# A nanobody against a Lentzea helix-turn-helix protein

The target was a helix-turn-helix domain-containing protein from Lentzea: MSTGGRNQLGTDLDELRLLAGLSYRELARRTGCARSTLHDALTGRRFPRLDTVLAIARACGGDITRWRLRWVAACRRSGAAHGRDDVDQTQLTGVV

The starting nanobody, numbered sequentially along its chain, was: EVQLVESGGGLVQAGGSLRLSCAASGRSDSKIVTGWFRQAPGKERTFVARINWEDGNTYYADSVKGRFTISRDNAKNTVYLQMNSLKPEDTAIYYCAALVLRNSDSIAMYWGQGTQVTVSS

All structures and outcomes were computed, so each verdict came from a prediction and not from an experiment.

## CDR1 and CDR3 at target L19 and G61

Round 1 made the binder swaps V33->I in CDR1 and M109->V in CDR3. V33 had rested on target L19, and M109 on target E15, L16 and L19. The modelled interface deteriorated sharply against the starting design, which remained the reference, the best design so far. The variant could not be placed reliably; valine may have lacked methionine's reach, or isoleucine may have crowded L19.

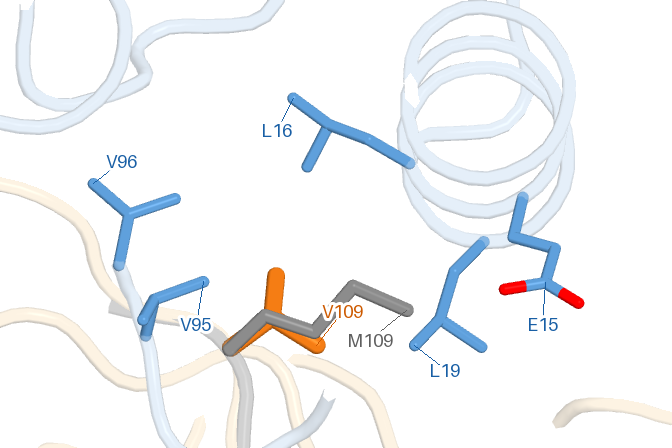
M109->V is overlaid on the reference pose, with the old side chain gray, the new one orange and target residues, including E15, L16 and L19, blue. These views use one predicted model apiece and draw its polar contacts as dashes; the text counts only contacts that most of the models share.

Round 2 paired G35->S with I107->V. G35 had grazed target L19, while I107 lay against target G61, their backbones hydrogen-bonded. The result was a much poorer predicted binder. Its pose was uncertain, leaving no contacts to explain why such modest swaps cost so much.

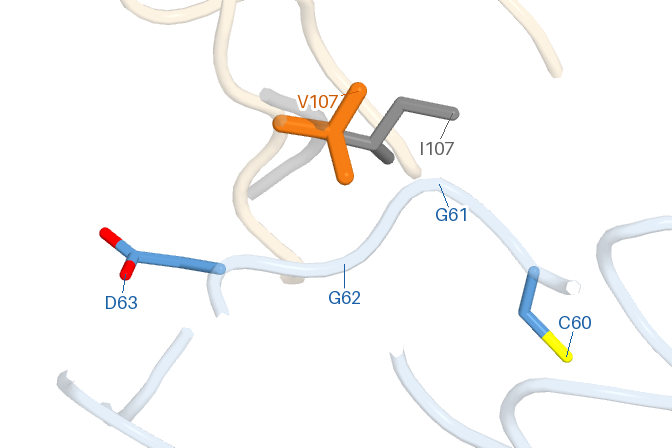
I107->V is overlaid on the reference pose beside target C60 to D63.

In round 3, I107->L and M109->L changed the residues on target G61 and on target E15, L16 and L19, respectively. The pair was expected to reduce affinity greatly. No dependable pose emerged, but since both sites stayed hydrophobic, shape probably mattered at one or both.

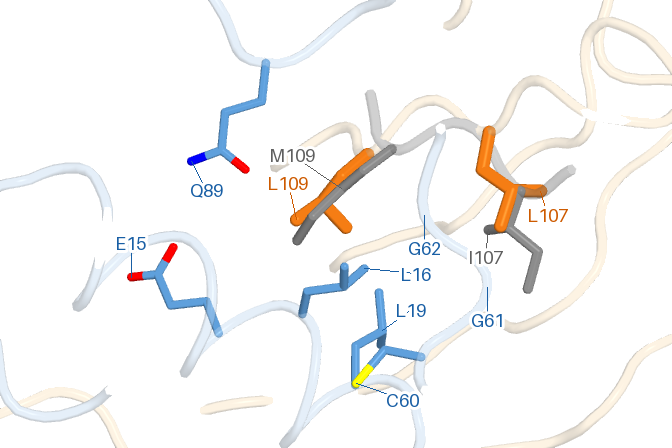
I107->L and M109->L appear with target E15, L16, L19 and G61.

Round 4 combined L99->F, S106->T and I107->N in CDR3. L99 had nestled against target L16, L19 and A20, S106 against target D63, and I107 against target G61. Predicted affinity fell steeply. The new contacts were unresolved, though the phenylalanine ring may have been too bulky.

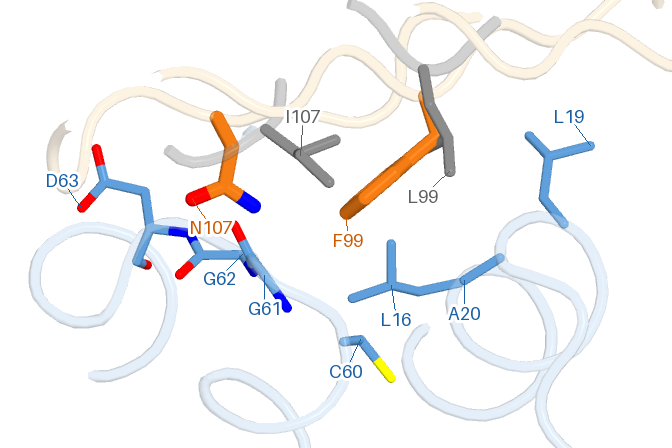
L99->F and I107->N are overlaid on the reference pose near target L16, L19, A20 and G61.

## The three CDRs around the target's L16 to A20 patch

Round 5 tried R50->Y in CDR2 with L99->V. Both old residues had touched target L19, and L99 also met L16 and A20. This made a poorer predicted binder. Its placement was unreliable, but valine was plausibly too short to span the patch.

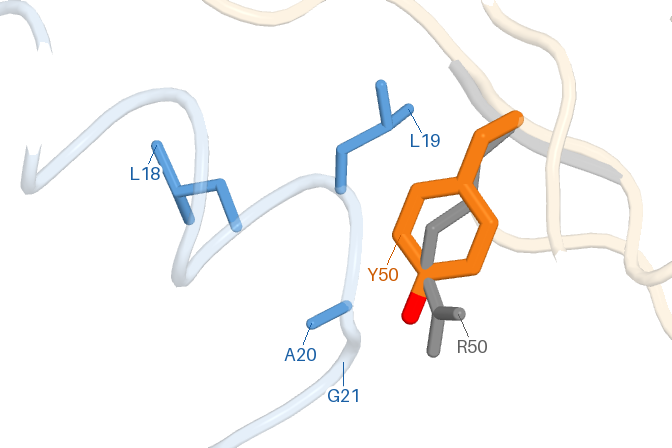
R50->Y is overlaid on the reference pose beside target L18 to G21.

Round 6 replaced the same two neighbours of target L19 through R50->N and L99->Q. The modelled interface deteriorated badly. No clear pose was found; a polar amide at 99 would probably have been costly to bury against leucines.

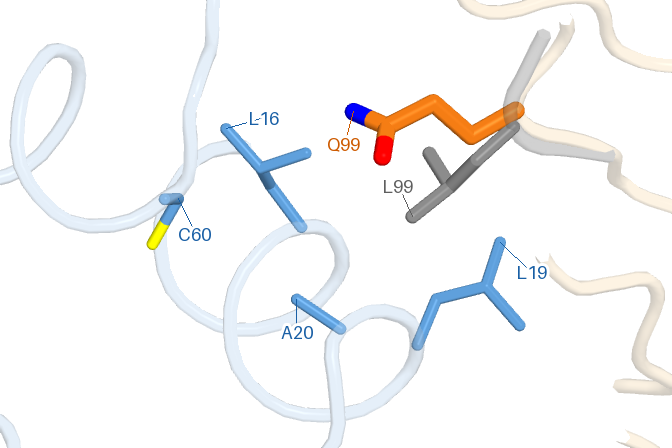
L99->Q is overlaid on the reference pose near target L16, L19 and A20.

Round 7 introduced I107->T, where isoleucine had met target G61, and M109->Y, where methionine had covered target E15, L16 and L19. These swaps were expected to reduce affinity. The geometry stayed uncertain, though a rigid ring may have followed the helix less well than flexible methionine.

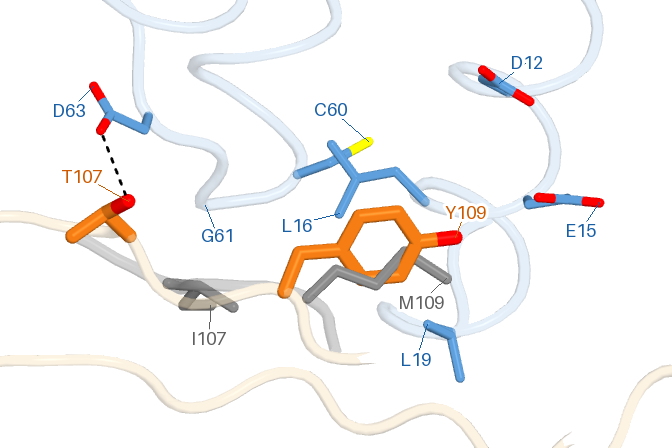
M109->Y and I107->T appear with target E15, L16, L19 and G61.

Round 8 joined V33->I to A108->S. V33 had leaned on target L19, whereas A108 had no consistent partner. A poorer predicted binder resulted, without a trustworthy pose. Its sharing I33 with round 1 hinted at limited room there, although neither round isolated that swap.

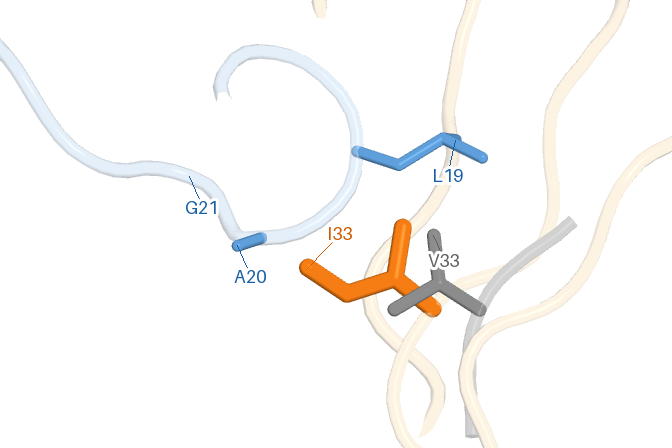
V33->I appears with target L19, A20 and G21.

In round 9, R50->Q and I107->Q replaced residues lying against target L19 and G61, respectively. The modelled interface deteriorated. With the binder's position unsettled, contacts offered no explanation.

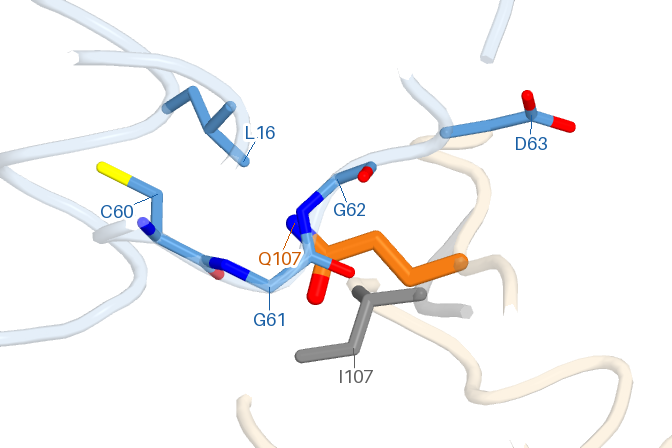
I107->Q is overlaid on the reference pose near target L16 and C60 to D63.

Round 10 made G35->S, R50->V and L99->I around target L19, which G35 had brushed and the other two had pressed against. The combination was expected to reduce affinity severely. No firm pose emerged; side chains branching close to the backbone may have fitted poorly around L19.

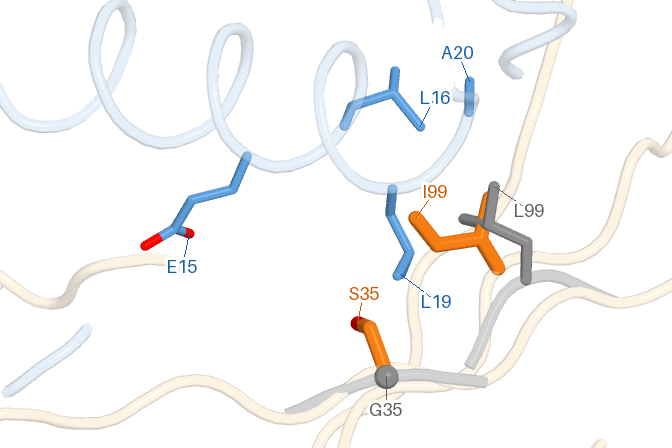
L99->I and G35->S are overlaid on the reference pose near target E15, L16, L19 and A20.

Round 11 brought R50->I, L99->K and S106->T. R50 had touched target L19, L99 the wider hydrophobic patch, and S106 target D63. This was a far poorer predicted binder than the reference, still the starting design. Its contacts could not be assigned, but lysine's charge seemed ill suited to a nonpolar surface.

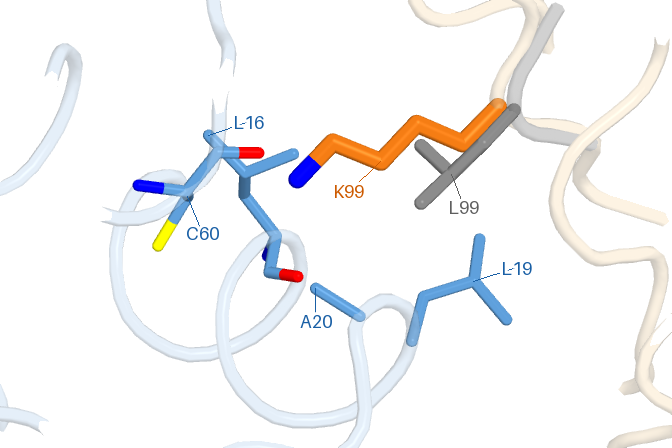
L99->K is overlaid on the reference pose near target L16, L19 and A20.

## CDR3 along target G61 to R66

Round 12 combined V33->A with A108->E. V33 had sat on target L19, and A108 had lacked a lasting contact. The modelled interface improved, and this variant became the reference. E108 formed a salt bridge with target R66, despite lying near the negative target D63, while A33 only skimmed L19. The new charge pair probably outweighed the repulsion, though the smaller residue at 33 may also have helped.

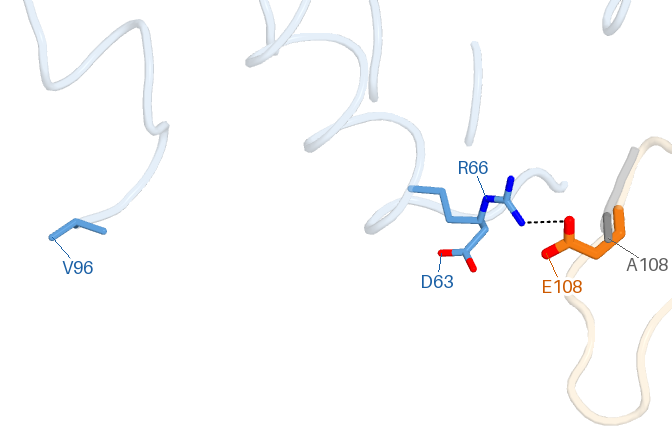
A108->E appears with target D63 and R66.

Round 13 applied A33->S and I107->G. A33 had lightly touched target L19, and I107 had held target G61 through packing and a backbone hydrogen bond. The swaps were expected to enhance affinity, and both were carried forward. S33 hydrogen-bonded to the backbone of L19, and the G107 backbone bonded to those of target G61 and D63. Glycine's flexibility may have let the two loops align more closely, although either swap could have supplied the gain. Binder R102 also came near the similarly charged target R66.

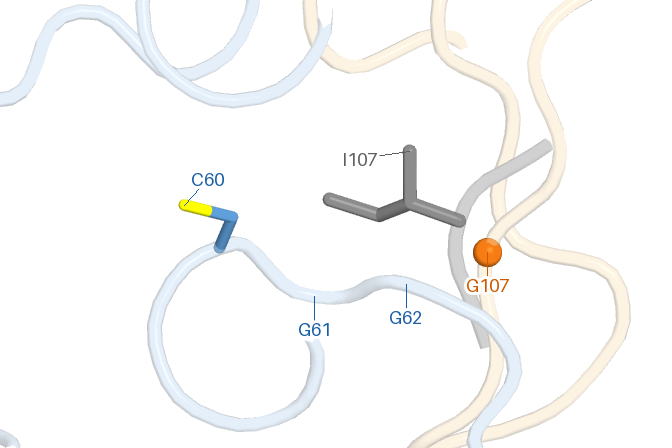
I107->G appears with target C60, G61 and G62.

Round 14 tested L99->I and R102->D. L99 had covered target L16, L19 and A20, while R102 formed a salt bridge with target D63 close to R66. The variant was a poorer predicted binder and was set aside. I99 kept L16 and L19 but missed A20, and D102 found no stable partner. Thinner packing, the lost salt bridge or an acid placed near D63 could each have contributed.

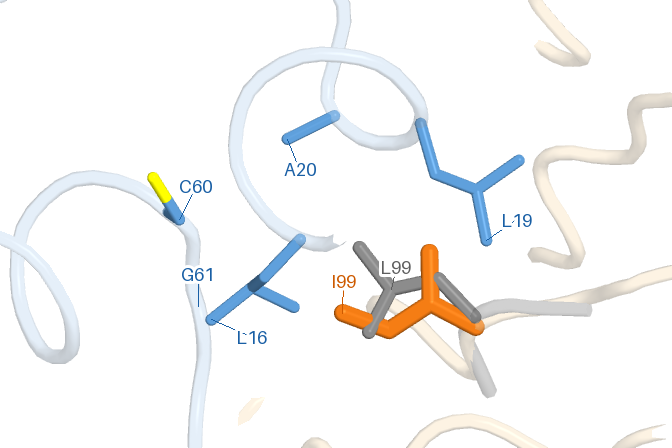
L99->I appears with target L16, L19 and A20.

Round 15 made S33->A, T34->V and R102->I. S33 had bonded to the backbone of target L19, T34 had grazed that residue, and R102 had paired with target D63 beside R66. The modelled interface improved, giving a new reference. A33 packed against L19, V34 still only brushed it, and I102 lay against D63 and R66. Elsewhere, binder F37 traded target L19 for L18, binder E44 regained its starting salt bridge with target R6, and binder R50 reached target G21. Replacing repulsion from R66 with packing may have repaid the lost bridge to D63, but the three swaps were not separated.

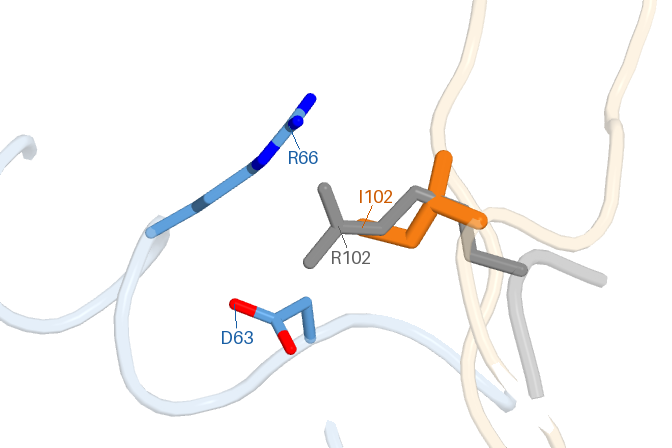
R102->I appears with target D63 and R66.

Round 16 combined V34->T, I102->V and N103->Y. I102 had rested on target D63 and R66, while V34 and N103 made only glancing contact with target L19 and D63, respectively. These swaps were expected to reduce affinity, so the reference stood. T34 still grazed L19, but neither V102 nor Y103 held a regular contact, and binder S106 lost a hydrogen bond to D63. Valine may have been too short, or tyrosine may have displaced the loop.

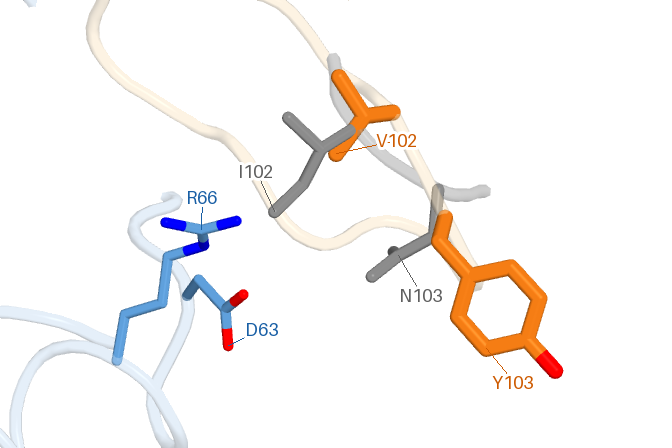
I102->V and N103->Y appear with target D63 and R66.

## The whole interface

The best design came from round 15 and differed from the start by V33->A, T34->V, R102->I, I107->G and A108->E. It was a far better predicted binder than the starting nanobody, with a confidently modelled interface.

Its sequence was: EVQLVESGGGLVQAGGSLRLSCAASGRSDSKIAVGWFRQAPGKERTFVARINWEDGNTYYADSVKGRFTISRDNAKNTVYLQMNSLKPEDTAIYYCAALVLINSDSGEMYWGQGTQVTVSS

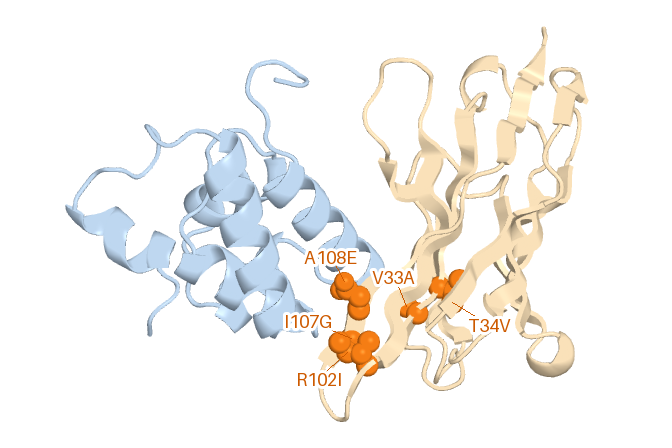
The final complex is shown with the target pale blue, the binder pale orange and the side chains that differ from the start as orange spheres.

On the target helix, the predictions favored closely fitted hydrophobic side chains: binder L99 and M109 over target L16 and L19, with a small residue at 33. Binder R50 added packing and a hydrogen bond to the L19 backbone. The unchanged framework also took part, with F37, R45 and W111 at target E15, F37 and F47 at target L18, and E44 at target R6.

Along target G61 to R66, the predictions favored binder glycine at 107 for backbone pairing, glutamate at 108 opposite R66, serine at 106 to bond with D63, and isoleucine at 102 to lie against both.

Because swaps always came in groups, these preferences remained inferences. The patterns to avoid were extra bulk at binder 33 or 35, an acid or a short side chain at 102, and replacement of R50, L99 or M109, where even conservative swaps appeared only in poorer predicted binders.